# Fitting an antibody to an acidic helical surface

Carboxylates crowd this site, interspersed with tyrosines, aliphatic side chains and a few arginines. A binder must cover the nonpolar surface while compensating the charged groups it takes out of water. The target is a HEAT repeat domain-containing protein from the Terrabacteria group, and the binder is an antibody Fv. However plausible, all structures and binding effects here are computed, not measured.

Target sequence: MYEKVDEVLSENSSDNYFFDDEFLYVRELLSGFTENDWKDLTHNLKNKEDKYKIRLAYCIDEETGMNGFNVLLELLHENDEVVEYALDSLRSFDGEPYKNLIISDMSIIGKAENLLKNASLPVKRILEAFLQQNK

Starting Fv: VH: EVQLVQSGAEVKKPGASVKVSCKASGYTFTDYDIHWVRQAPGQGLEWIGYIMPKYGFGTYARKFQGRVTMTADTSTSTVYMELSSLRSEDTAVYYCARQGDSSDSGFAYWGQGTLVTVSS VL: DVQVTQSPSSLSASVGDRVTITCRSSQSIVRLNGKIYISWYLHKPGKAPQLLIYENSSRFSGVPDRFSGSGSGTDFTLTISSLQPEDFATYYCQQHLRGIWTFGQGTKVEIK

Numbering is sequential along each chain. Binder residues carry VH or VL; unprefixed residues are the target's. Each mutant is built from and compared with the template, the best design so far.

## The acidic helix and its flanks

VH K54 forms a salt bridge with E11, VH Y55 contacts V8, E22 and Y25, and VL R98 hydrogen-bonds to Y58 near R27. What do VH K54N, VH Y55N and VL R98S do?

Prediction: The effect is strongly negative, and the model cannot place the Fv reliably. The shorter side chains probably give up both charge pairing and packing.

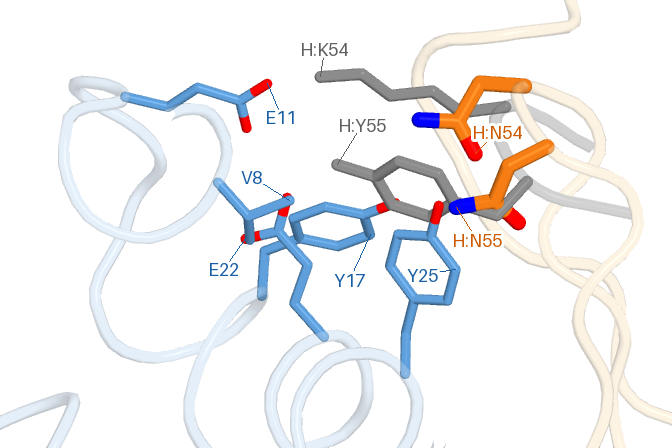
VH Y55N and VH K54N near E11, E22 and Y25, with old side chains gray, new ones orange and target residues blue. The close-ups each come from a single predicted structure, whose polar contacts are dashed; a bond that most other predictions lack is treated as absent in the text.

VL R31 pairs with D20, while VL H96 hydrogen-bonds to N16 and D20. How does a mutant with VL R31N and VL H96Y fare?

Prediction: It is far less likely to bind, by the model. No dependable pose emerges; lost charge or tyrosine's bulk could be responsible.

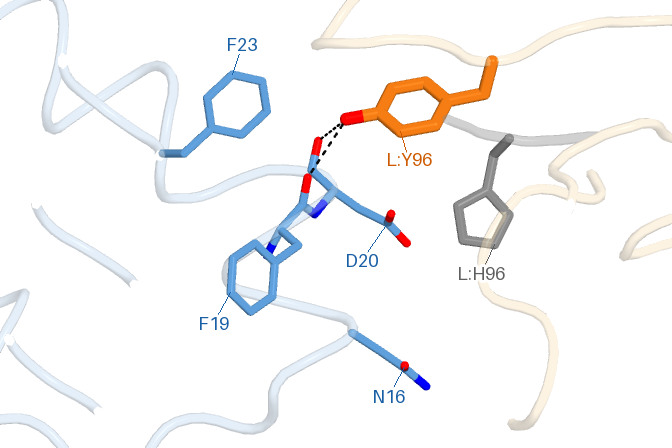
VL H96Y beside N16, F19, D20 and F23.

What about VH D33L and VL L97I, where the aspartate hydrogen-bonds to Y17 near like-charged D21 and the leucine grazes D20?

Prediction: The pair is expected to reduce affinity sharply, leaving the binding geometry uncertain. Losing the hydrogen bond may outweigh any relief from repulsion.

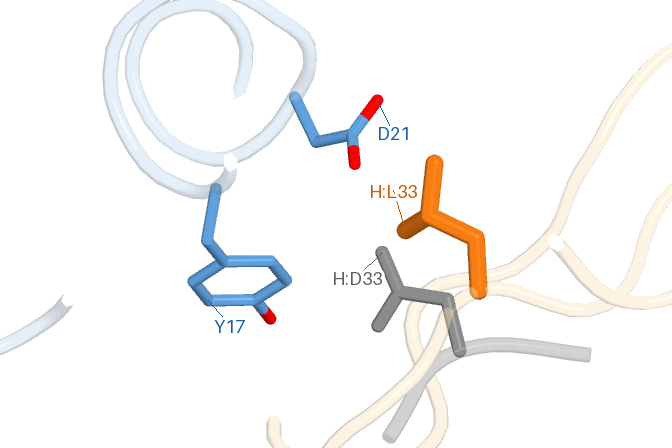
VH D33L beside Y17 and D21.

VH D33 meets Y17, VH M52 rests against Y17, D21 and E22, and VH F57 covers L24, Y25 and E28. What follows from VH D33Y, VH M52R and VH F57V?

Prediction: The modelled interface deteriorates severely. Without a trustworthy pose, disrupted packing along this helix is only a guess.

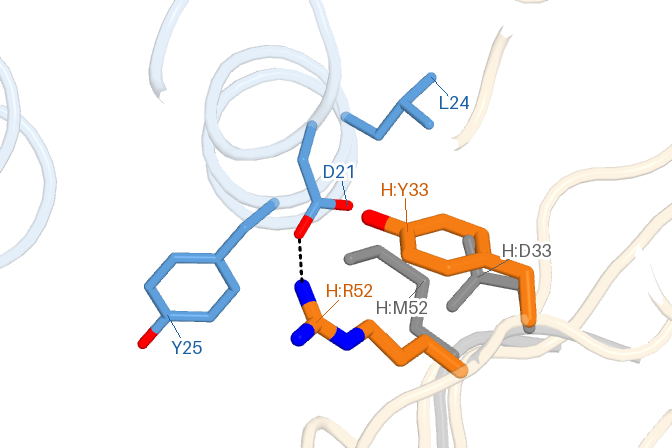
VH M52R and VH D33Y near D21, L24 and Y25, with the old binder overlaid on the new pose.

## Around Y58 and across to L24 and Y25

VH S103 has no stable partner, VL V30 touches P122, and VL R98 contacts Y58 close to R27. What comes of VH S103D, VL V30L and VL R98Q?

Prediction: These swaps are expected to enhance affinity, and the mutant becomes the template. VH D103 makes a backbone hydrogen bond with N16, VL L30 meets R125 and I126, and VL Q98 hydrogen-bonds to R27, although bonds to N16 and D20 disappear elsewhere. Replacing repulsion with a hydrogen bond plausibly helps, but no swap is isolated.

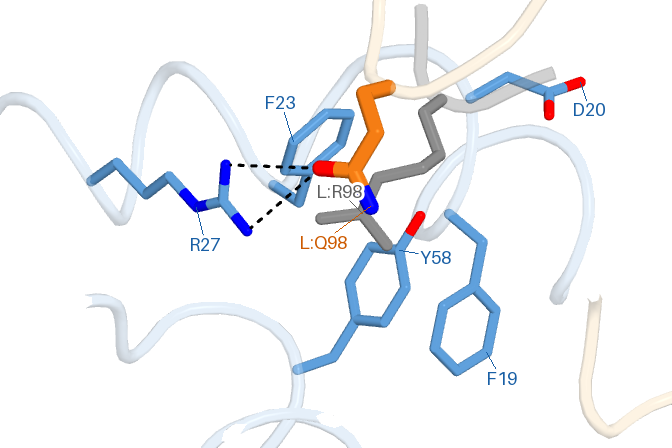
VL R98Q among F23, R27 and Y58.

VH T59 lies against L24, and VL R31 now only skims P122 and I126. What do VH T59S and VL R31K change?

Prediction: Expected affinity is about the same, so the template stays. The serine keeps little contact with L24 while the lysine hydrogen-bonds to Y58, perhaps an even trade.

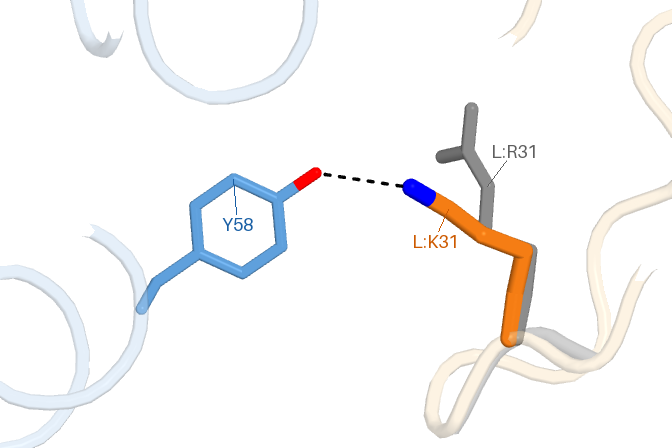
VL R31K beside Y58.

VL L32 nestles among Y85, D88, V123 and I126, while VL R31 and VL G34 brush P122. What happens with VL R31G, VL L32N and VL G34R?

Prediction: Binding is much less likely, by the model. The asparagine lies against Y58, the other two gain no partners, and VL L30 leaves R125 and I126. The loop may have lost a hydrophobic anchor.

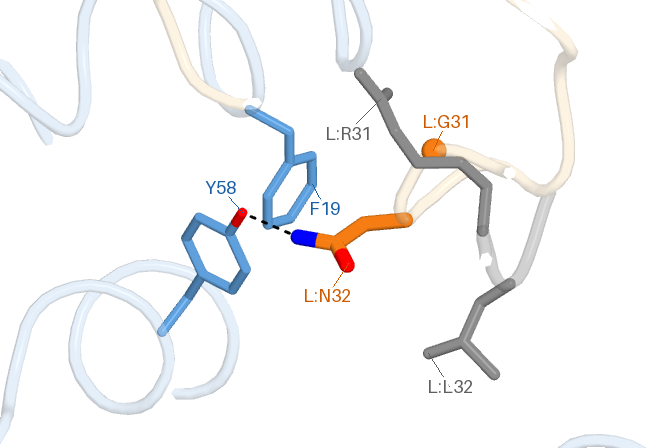
VL L32N and VL R31G near F19 and Y58, with the old binder overlaid on the new pose.

How do VH F57L and VL E55T fare, given that the ring spans L24, Y25 and E28 and the glutamate hardly reaches N16?

Prediction: The predicted effect is negative. The leucine retains only Y25, the threonine has no lasting contact, and VH M52 loses Y17 and E22. Leucine probably covers this helix less well than a broad ring.

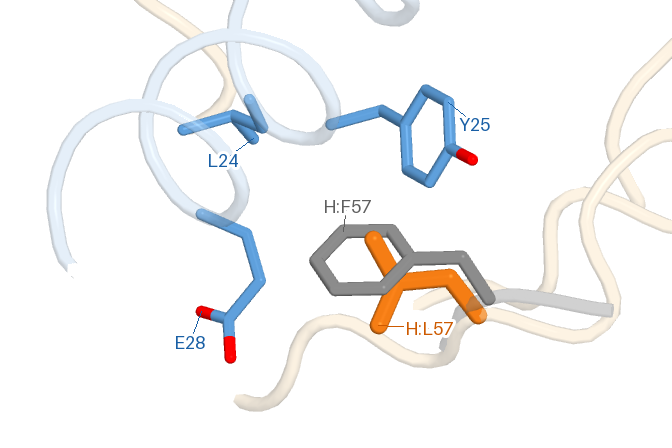
VH F57L against L24, Y25 and E28.

VH M52 contacts Y17, D21 and E22, and VL Q98 hydrogen-bonds to R27. What results from VH M52R and VL Q98S?

Prediction: The swaps are expected to reduce affinity greatly, and no reliable complex emerges. Arginine may fit poorly despite the nearby acids, or serine may fall short of R27.

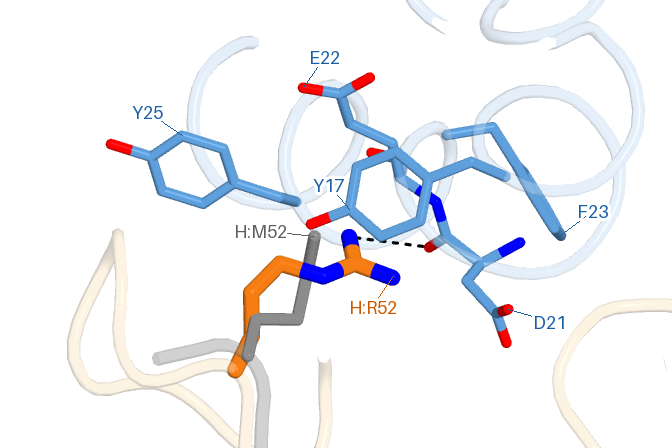
VH M52R among Y17, D21 and E22.

VH Y50 hydrogen-bonds to the D21 backbone, VH S102 skims S14 and N16, and VL G34 grazes P122. What about VH Y50F, VH S102Y and VL G34A?

Prediction: The predicted effect is neutral, and the swaps are not kept. The phenylalanine meets L24, the tyrosine makes a backbone hydrogen bond with N16, and the alanine still grazes P122. New contacts may offset lost ones.

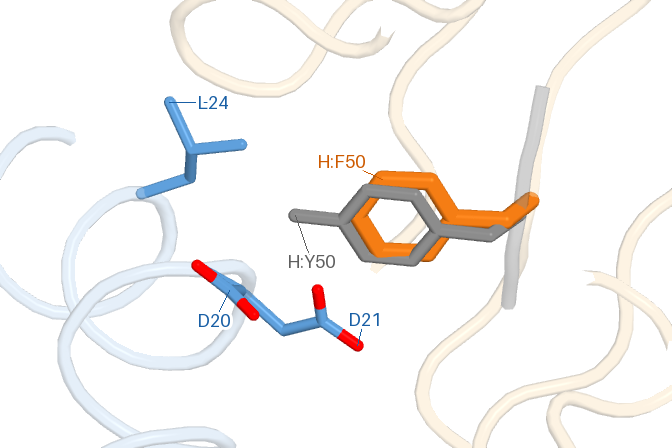
VH Y50F near D20, D21 and L24.

VH D31 brushes Y17, VH F57 covers L24, Y25 and E28, and VL R31 skims P122 and I126. What do VH D31W, VH F57L and VL R31L bring?

Prediction: The modelled interface deteriorates badly. VH L57 again keeps only Y25, and the other swaps remain peripheral. The contacts do not explain why this loss exceeds that of the earlier VH F57L mutant.

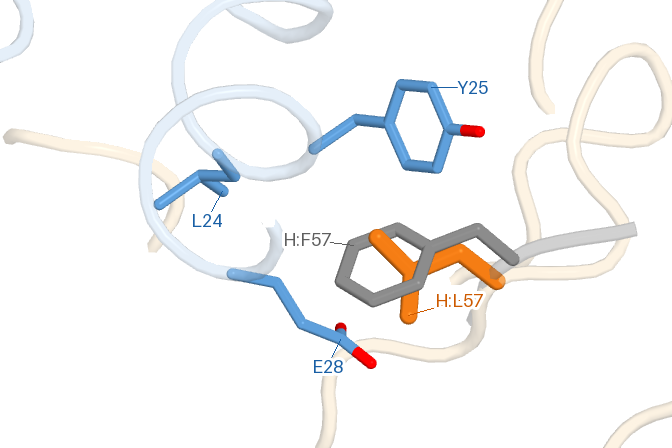
VH F57L beside L24, Y25 and E28.

## The CDR-L1 and CDR-H2 ends of the interface

Neither VL I29 nor VL I100 touches the target consistently. What is the effect of VL I29D and VL I100V?

Prediction: This mutant is more likely to bind, by the model, and becomes the template. The aspartate forms salt bridges with R91 and R125, while the valine remains unengaged. Charge pairing is the likelier cause, apparently outweighing lost hydrogen bonds to N16 and D20.

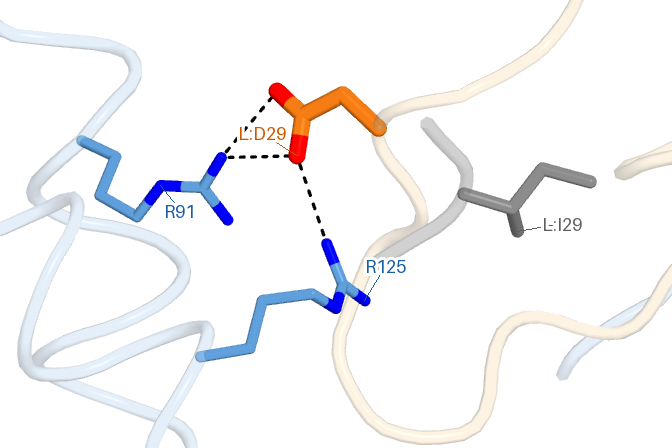
VL I29D with R91 and R125.

VH Y55 contacts V8, E22 and Y25, and VL L32 now touches E84, Y85, D88, P122, V123 and I126. How do VH Y55H and VL L32I compare?

Prediction: Binding is about as likely as before, by the model, and the template stands. Histidine keeps Y25 and the E22 hydrogen bond, isoleucine keeps E84, Y85 and D88, and VH K54 gains a salt bridge with E22. Both swaps seem to preserve the essential chemistry.

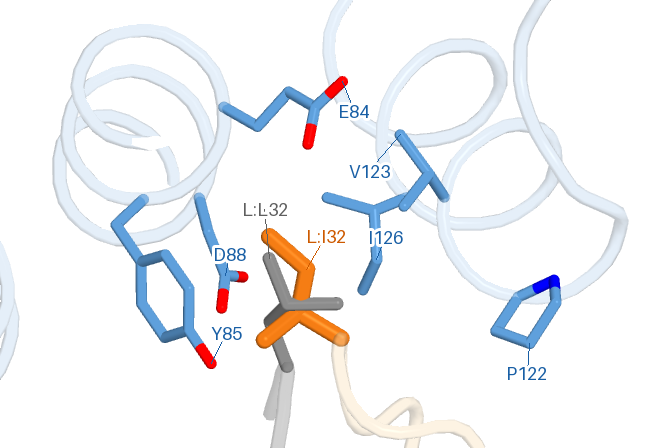
VL L32I among E84, Y85, D88 and V123.

VH D33 hydrogen-bonds to Y17, VL L30 has a backbone bond with R125, and VL Q98 now contacts F23 and Y58. What follows from VH D33N, VL L30S and VL Q98R?

Prediction: The predicted effect is strongly negative. The asparagine bonds to D21, the serine just reaches I126, and the arginine sits near R91. Repulsion and the loss of aromatic partners may both contribute.

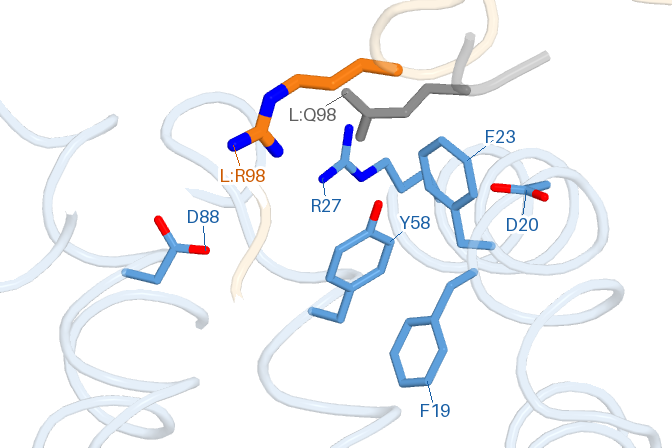
VL Q98R near F23, R27, Y58 and D88.

What happens with VH Y55W and VL L32R, where the tyrosine bonds to E22 and the leucine lies between the helices bearing Y85 and V123?

Prediction: They are expected to reduce affinity substantially. Tryptophan keeps the tyrosine's partners and adds E7 and E11, whereas arginine holds only Y85. This points to the lost leucine, without clearing tryptophan.

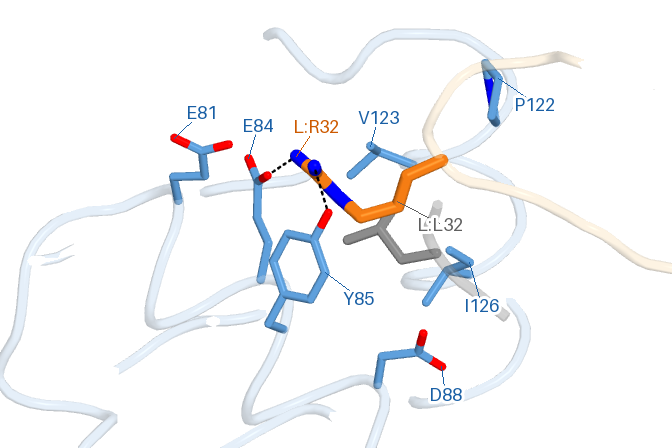
VL L32R among E84, Y85, D88 and V123.

VH F57 lies across L24, Y25 and E28, and VL K35 grazes N16. What do VH F57K and VL K35S do?

Prediction: The modelled interface deteriorates. The new lysine keeps those partners and forms a salt bridge with E28, but the serine is unengaged and VH D33 loses its packing against Y17. A salt bridge may be poor compensation for an aromatic face.

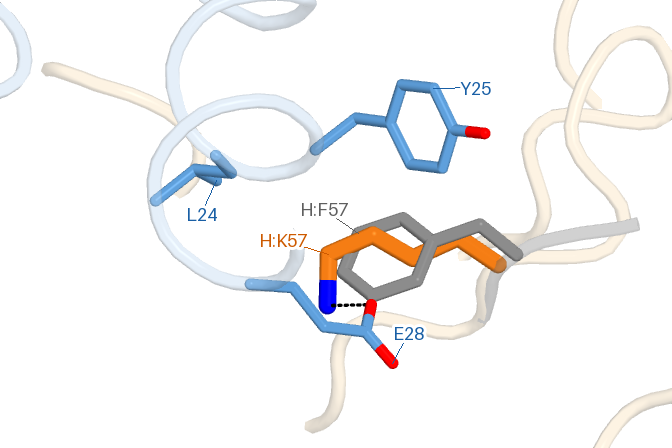
VH F57K against L24, Y25 and E28.

VH G58 and VL G34 both lack stable target contacts in the template. What comes of VH G58A and VL G34S?

Prediction: The modelled interface improves, and both swaps are kept. The serine hydrogen-bonds to Y58, while the alanine finds no partner. The new bond may help, as may stiffer loops once the glycines are replaced.

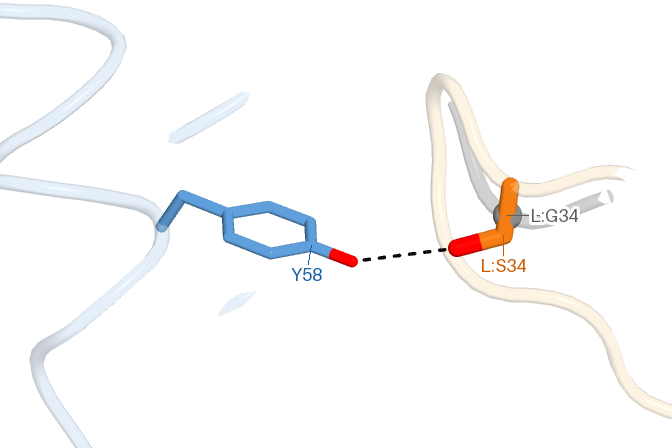
VL G34S beside Y58.

## The whole interface

This last mutant is the best overall and, by the model, far more likely to bind than the starting Fv, with a confidently predicted interface. It carries VH G58A, VH S103D, VL I29D, VL V30L, VL G34S, VL R98Q and VL I100V.

Final Fv: VH: EVQLVQSGAEVKKPGASVKVSCKASGYTFTDYDIHWVRQAPGQGLEWIGYIMPKYGFATYARKFQGRVTMTADTSTSTVYMELSSLRSEDTAVYYCARQGDSDDSGFAYWGQGTLVTVSS VL: DVQVTQSPSSLSASVGDRVTITCRSSQSDLRLNSKIYISWYLHKPGKAPQLLIYENSSRFSGVPDRFSGSGSGTDFTLTISSLQPEDFATYYCQQHLQGVWTFGQGTKVEIK

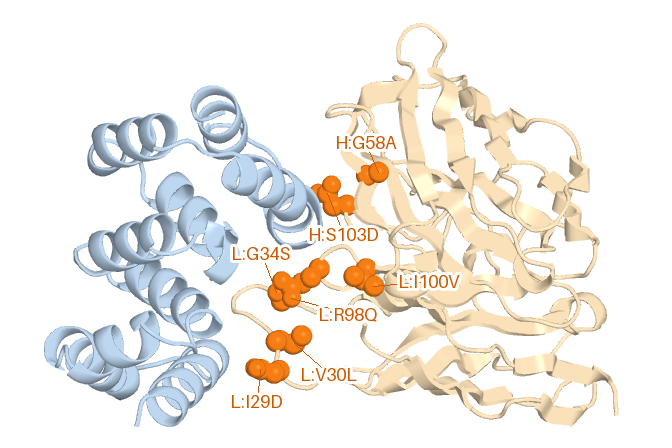
The final complex, with the target pale blue, the binder pale orange and side chains that differ from the start as orange spheres.

The predictions favor nonpolar anchors at both ends: phenylalanine at VH 57 across L24, Y25 and E28, and leucine or isoleucine at VL 32 against Y85. A hydrogen-bonding ring, tyrosine or histidine, suits VH 55 beside E22. Nearby, the best design retains VH D33 against Y17, VH M52 against D21 and VH K54 paired with E11.

Around these anchors, the model prefers polar groups matched to their neighbors: aspartate at VL 29 for R91, and serine at VL 34 and neutral glutamine at VL 98 for Y58. It also favors a basic residue at VL 31, where arginine finally pairs with D88.

Because swaps come in groups, individual blame remains uncertain. Still, the predictions argue against removing the VH 57 ring, making VL 32 polar, replacing VH D33 or adding positive charge simply because the target is acidic. Every mutant introducing arginine at VH 52, VL 32, VL 34 or VL 98, or lysine at VH 57, is expected to bind less well.